Fitting an antibody to the PksL carrier domain

A surface that mixes glutamates with exposed hydrophobic side chains poses a chemical problem: a binder has to cover the greasy parts without stranding carboxylates away from water or hydrogen-bonding partners. The carrier domain of the Bacillus subtilis polyketide synthase PksL presents such a surface, and the binder here is an antibody Fv.

Target sequence: SEAEQFVSQLIAEKINKPVEQVEKQVGYYQMGLNSSGLLEVVETISDKIGESLSPTLLFEHTTIAELSAFLAEEY

Starting antibody: VH: QVQLVQSGAEVKKPGASVKVSCKAFGYTFTSHLLHWVRQAPGQGLEWVGWINPNNGETNYAQKFQGRVTMTRDTSISTAYMELSRLRSDDTAVYYCAREIRPSRKRPLRGYWGQGTMVTVSS VL: DIQMTQSPSSVSASVGDRVTIACRASQSIRKYLNWYQQRPGKAPQLLIYAASKLLSGVPSRFSGSGSGTDFTLTINSLQPEDFATYYCQQYFTATHTFGGGTKLEIK

This is the structural model for those sequences.
Amino acid sequence: SEAEQFVSQLIAEKINKPVEQVEKQVGYYQMGLNSSGLLEVVETISDKIGESLSPTLLFEHTTIAELSAFLAEEY
Amino acid sequence: QVQLVQSGAEVKKPGASVKVSCKAFGYTFTSHLLHWVRQAPGQGLEWVGWINPNNGETNYAQKFQGRVTMTRDTSISTAYMELSRLRSDDTAVYYCAREIRPSRKRPLRGYWGQGTMVTVSS
Amino acid sequence: DIQMTQSPSSVSASVGDRVTIACRASQSIRKYLNWYQQRPGKAPQLLIYAASKLLSGVPSRFSGSGSGTDFTLTINSLQPEDFATYYCQQYFTATHTFGGGTKLEIK
């Protein structure tokens, strides 16, 4: 989906890996994303959708698949 | 309509434990973090922690580490907060509250339970 | 944990007055700040999120401003129903923190 492609690319950039190697069912910590990277992801998504999302969003949706499904439903 | 309904008031002696429940209605229970916040009589709000009902993960304020346990039962859409080794200064109203989720599709609303008074006295 | 300091701890004001309540964070929380109103005997009610965004149904006389470490809640043209205690709360980190509260008394 567009949401999944967007989130996958964003995460790939933050962990400095090709988007093809990004696993959509794996938690962000296991992929090597740290707290500051998580915040940057939230802020980039917020800018894209024009709404201020909570930093805890990524605790509620711990994988790319989960976050993408949420974003597609809401935005 | 989203609603959080808490268990009734409790009176406990020092050293005992208390378990407060919070039953969720009107939304998918596992979709939002659930916070616990307390307020001693005449005092301000104090954040206790949150639980992710989907996976059971918790995060507690440092002050409560080792004394608080938050759990949930997804089959009945209910979260629990247990506080052990009670002291008189744990006397407070305990609230559950759903994490806020801003959305362009729907107006943002905050949802809190009605509060549960826990009194600790000898 | 990020410490949140509110001032003043209480204020008395008349209907029609403009009231400003301050909230200071011990480190930058960017714009991740909520404001709550709590009337006596009731659960807190969220008024403002993201420092300045009003919830639906909150009267426009309420406004929030600030970013980083210094934040304000302003009530223009105070009404009798605004008698309450107001709390700021940061949600920048996973461990949330409330300010100590500001009690607003109407005279």

The structures and binding outcomes below are all predictions, with no experimental measurements behind them. Residues are numbered sequentially along each chain, not by an antibody scheme. Each mutant is compared with the baseline, the best design so far.

With heavy-chain R101Q, binding would probably be greatly improved, and this mutant becomes the baseline. The original CDR-H3 arginine forms a salt bridge with target Glu60 and rests against Phe70. Glutamine keeps both partners, now reaching Glu60 through a hydrogen bond, while also bonding to the target's Ser54 backbone and fitting against Ser54 and Leu57. A shorter, neutral amide seems to suit this spot better than a long cation.

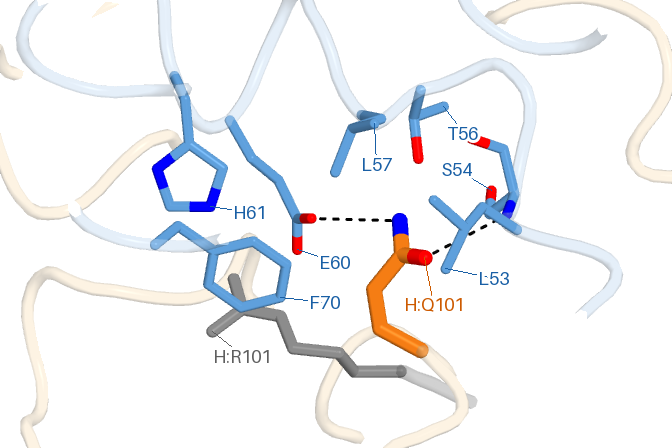
Heavy-chain R101Q, with the old side chain in gray, the new one in orange and target residues including Ser54, Leu57, Glu60 and Phe70 in blue. In every panel, a dashed line is a polar contact in that particular model; the text goes by what most predictions agree on, which may be fewer bonds.

Heavy-chain H32Y is predicted to be neutral for binding, so the baseline stands. The CDR-H1 histidine only grazes target Glu60, whereas tyrosine lies against Phe70. Losses elsewhere may offset that gain, including the contact between heavy-chain Leu33 and target Phe59.

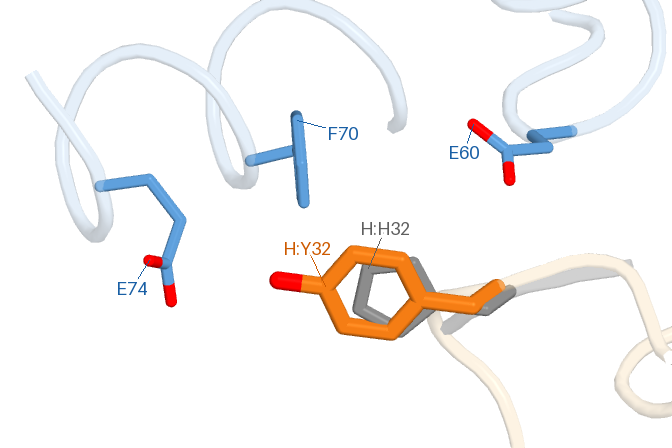
Heavy-chain H32Y with target Glu60, Phe70 and Glu74.

The heavy-chain E99S mutant is expected to bind far worse and is dropped. The glutamate hydrogen-bonds to target Ser54 and Thr56, and serine trades both for a bond to Glu60. Removing an acid beside another acid looks attractive, but the longer side chain's hydrogen bonds apparently outweigh any repulsion.

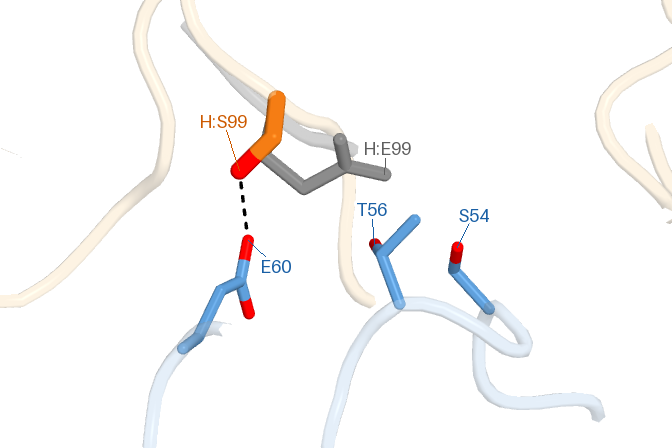
Heavy-chain E99S with target Ser54, Thr56 and Glu60.

If heavy-chain H32Y/light-chain F92V is introduced, the computed verdict is a slight improvement, and both changes join the baseline. Tyrosine again meets target Phe70, while in CDR-L3 a phenylalanine resting on target Leu39 gives way to a valine that only brushes Leu39 and Pro55. Since tyrosine alone is neutral, the gain presumably comes from valine or from the pairing, though the contacts do not show why.

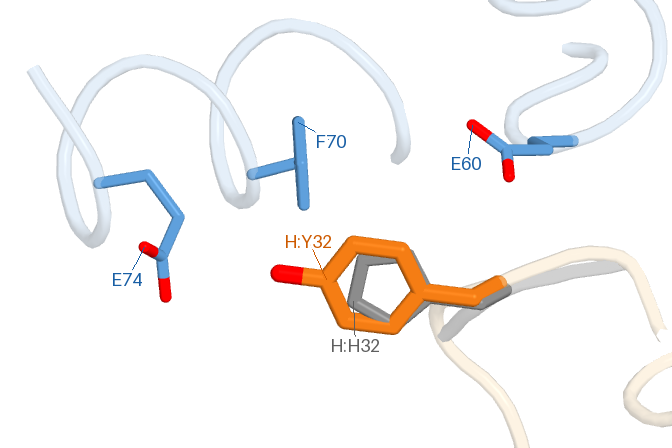
Heavy-chain H32Y with target Glu60, Phe70 and Glu74.

Light-chain K31I leaves the modelled grip about as it was and is not kept. Lysine and isoleucine both merely skim target Ser52, so little contact is gained or lost at this CDR-L1 position.

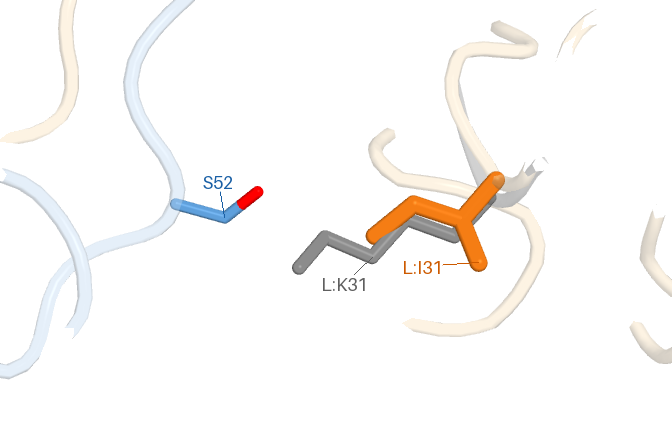
Light-chain K31I with target Ser52.

With heavy-chain Y32M in place, predicted binding is weaker than for the baseline. Methionine gives up target Phe70 and hardly reaches Glu60, and heavy-chain Glu99 loses its bond to target Ser54. Histidine also lacks the Phe70 contact yet does about as well as tyrosine, so a ring here may matter partly by supporting neighboring contacts.

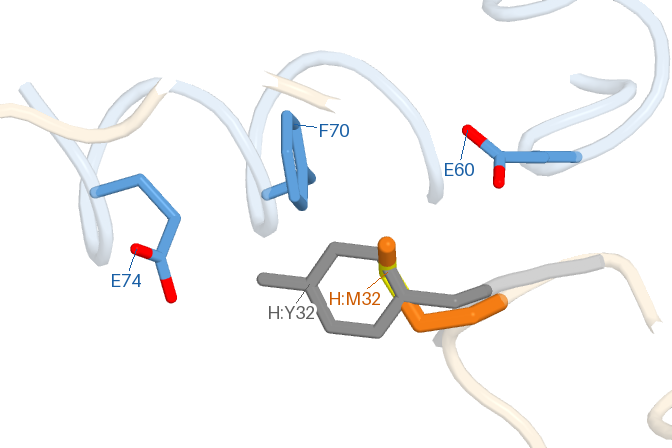
Heavy-chain Y32M with target Glu60, Phe70 and Glu74.

If heavy-chain L33K/Q101I were made, binding would probably be severely compromised. In the baseline, the leucine sits against target Thr56, Phe59 and Glu60, and the glutamine bonds to Ser54 and Glu60. Neither replacement can be placed reliably. Burying a charge and removing a hydrogen-bonding amide could each hurt, but their effects cannot be separated.

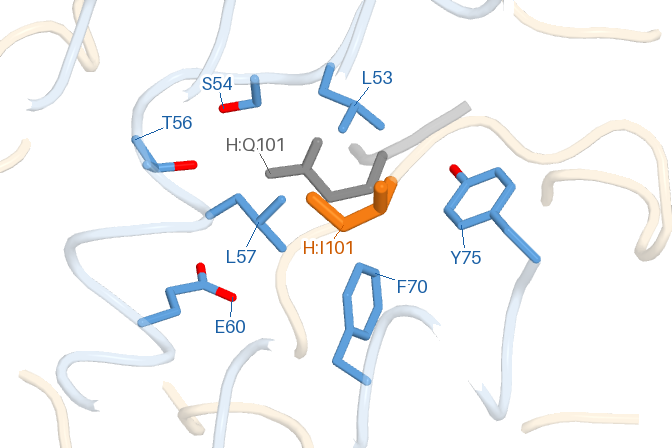
Heavy-chain Q101I with target residues including Ser54, Leu57, Glu60 and Phe70.

Light-chain K53T/V92L is computed to be neutral for binding, and neither change is kept. Threonine loses the lysine's contact with target Ser52, while leucine settles on Leu39 more fully than valine does. The two effects may cancel, or both may be small.

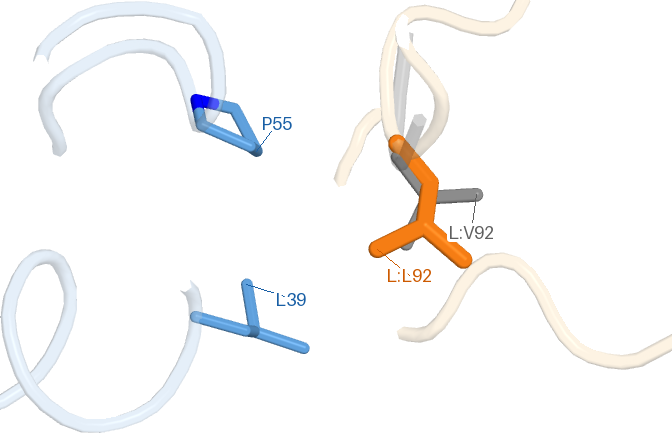
Light-chain V92L with target Leu39 and Pro55.

The light-chain K31Q mutant is predicted to bind better and becomes the baseline. A glancing contact with target Ser52 gives way to an equally faint one with Glu43, which does not explain the gain. Removing the charge is unlikely to be the whole story, since isoleucine does that too.

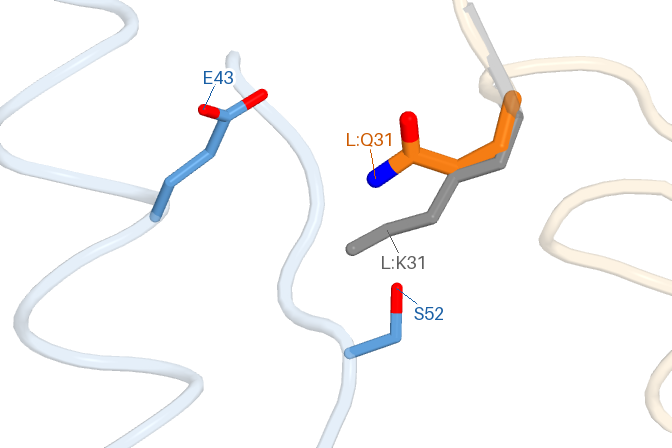
Light-chain K31Q with target Glu43 and Ser52.

If heavy-chain S103M is introduced, the prediction is impaired binding. The serine hydrogen-bonds to the backbone of target Glu74 and nestles against Tyr75. Methionine only leans on Glu74, and nearby heavy-chain Arg104 and Lys105 lose polar contacts. A larger side chain without a hydroxyl may unsettle this stretch of CDR-H3.

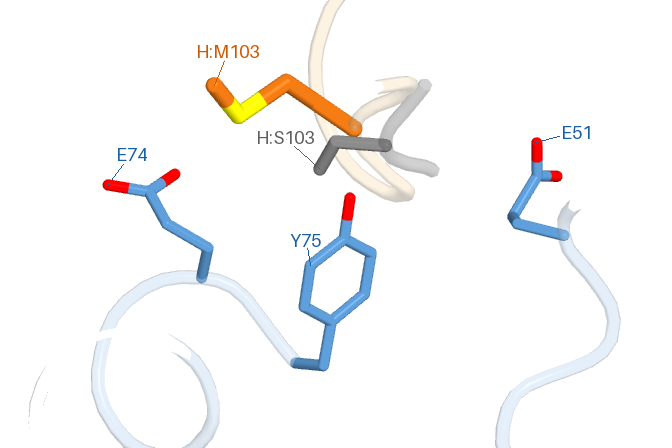
Heavy-chain S103M with target Glu51, Glu74 and Tyr75.

Altering the antibody by light-chain R30S leaves its predicted grip much the same, and the baseline keeps arginine. Serine forms no lasting contact to replace the salt bridge with target Glu43, and the bridge from heavy-chain Arg104 to target Glu51 also disappears. Neither seems essential, perhaps because water readily satisfies the freed charges.

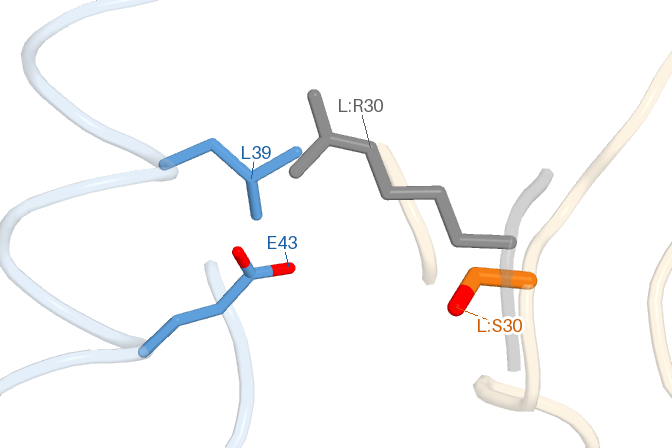
Light-chain R30S with target Leu39 and Glu43.

With light-chain Y91T in place, modelled binding is weaker than for the baseline. The tyrosine covers target Ser54 and Pro55, while threonine scarcely reaches Pro55. Aromatic rings pair well with proline, and losing that broad contact is the likely cost.

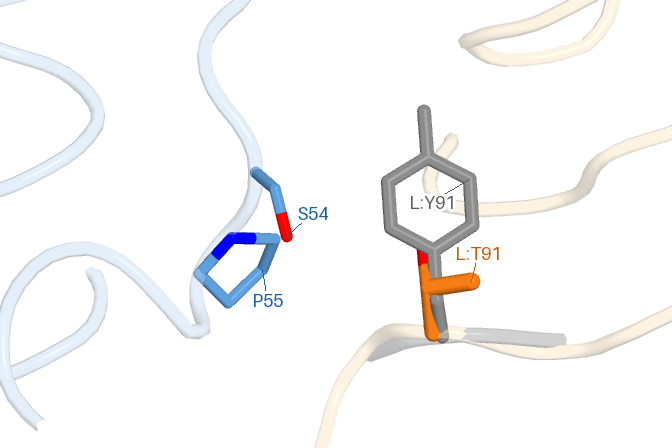
Light-chain Y91T with target Ser54 and Pro55.

If heavy-chain Y32R/light-chain R30H were made, binding would probably be slightly compromised. The new arginine lies against target Glu60 instead of Phe70, and histidine reduces the salt bridge with target Glu43 to a hydrogen bond. The earlier single changes at these positions point toward the lost ring, but this pair cannot settle the blame.

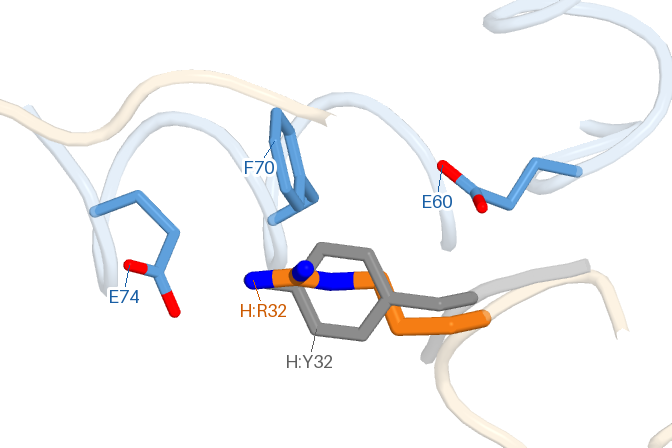
Heavy-chain Y32R with target Glu60, Phe70 and Glu74.

Heavy-chain S103L is predicted to be unfavorable for binding. Leucine touches both Glu74 and Tyr75 of the target but cannot supply serine's hydrogen bond. As with methionine, heavy-chain Lys105 also lets go of the target's Glu73 backbone.

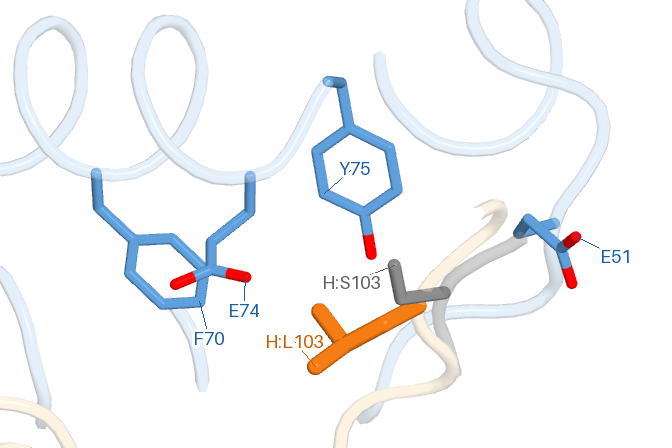
Heavy-chain S103L with target Glu51, Phe70, Glu74 and Tyr75.

The heavy-chain R104L mutant is expected to bind worse. Leucine replaces the salt bridge to target Glu51 with nonpolar contact against Glu51 and Tyr75. Because light-chain R30S loses the same bridge harmlessly, the cost may lie more broadly in swapping a cation for a hydrophobic group beside an acidic surface.

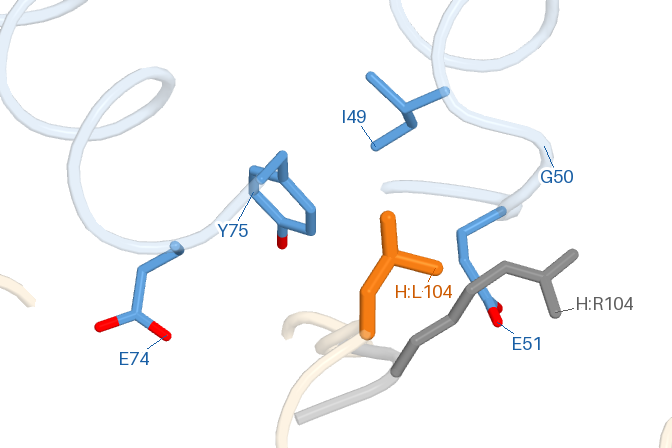
Heavy-chain R104L with target residues including Glu51, Glu74 and Tyr75.

If heavy-chain S103V is introduced, the computed verdict is impairment. Valine contacts target Glu74 and Tyr75 without serine's hydrogen bond, and heavy-chain Pro102 loses its backbone bond to target Tyr75. Heavy-chain Arg104 finds new bonds to the target backbone, apparently too little to compensate. Even a compact hydrophobic residue seems a poor substitute for serine.

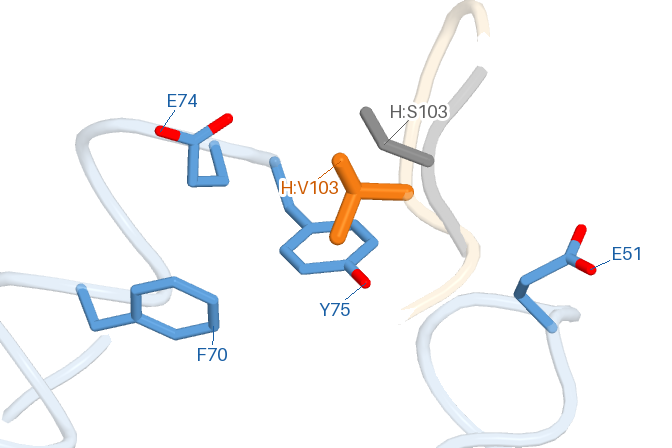
Heavy-chain S103V with target Glu51, Phe70, Glu74 and Tyr75.

The best design overall carries heavy-chain H32Y/R101Q and light-chain K31Q/F92V. It is predicted to bind far better than the starting antibody, with a confidently modelled interface.

Final antibody: VH: QVQLVQSGAEVKKPGASVKVSCKAFGYTFTSYLLHWVRQAPGQGLEWVGWINPNNGETNYAQKFQGRVTMTRDTSISTAYMELSRLRSDDTAVYYCAREIQPSRKRPLRGYWGQGTMVTVSS VL: DIQMTQSPSSVSASVGDRVTIACRASQSIRQYLNWYQQRPGKAPQLLIYAASKLLSGVPSRFSGSGSGTDFTLTINSLQPEDFATYYCQQYVTATHTFGGGTKLEIK

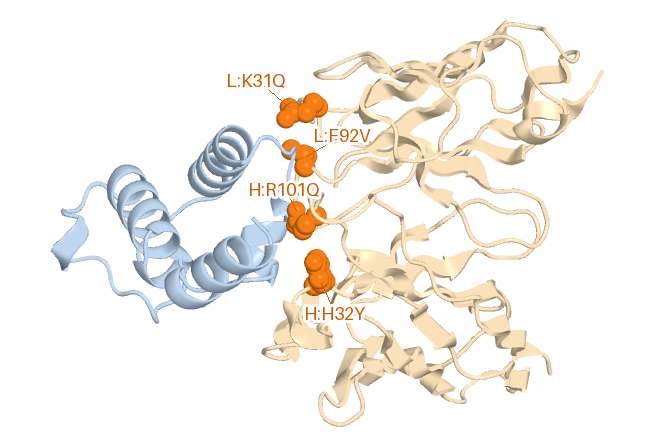
The final complex, with the target in pale blue, the antibody in pale orange and side chains that differ from the start as orange spheres.

Against this target, the predictions favor a hydrogen-bonding center: heavy-chain Glu99 reaching target Ser54 and Thr56, and heavy-chain Gln101 linking the target's Ser54 backbone with Glu60. Around it they favor rings, with light-chain Tyr91 over target Pro55 and heavy-chain Tyr32 beside target Phe70. Heavy-chain Leu33 and Trp50 cover target Phe59, though neither is tested alone. Near the target's C-terminal end, the preference is for a small hydroxyl side chain at heavy-chain 103 and arginine over leucine at heavy-chain 104.

Light-chain positions 30, 53 and 92 appear more forgiving, and glutamine is favored at light-chain 31 for reasons that remain unclear. The predictions argue against replacing the polar CDR-H3 residues with hydrophobic ones, shortening heavy-chain Glu99 or light-chain Tyr91, and choosing side chains by charge alone. On this acidic surface, the largest predicted gain comes from replacing an arginine with a well-placed amide.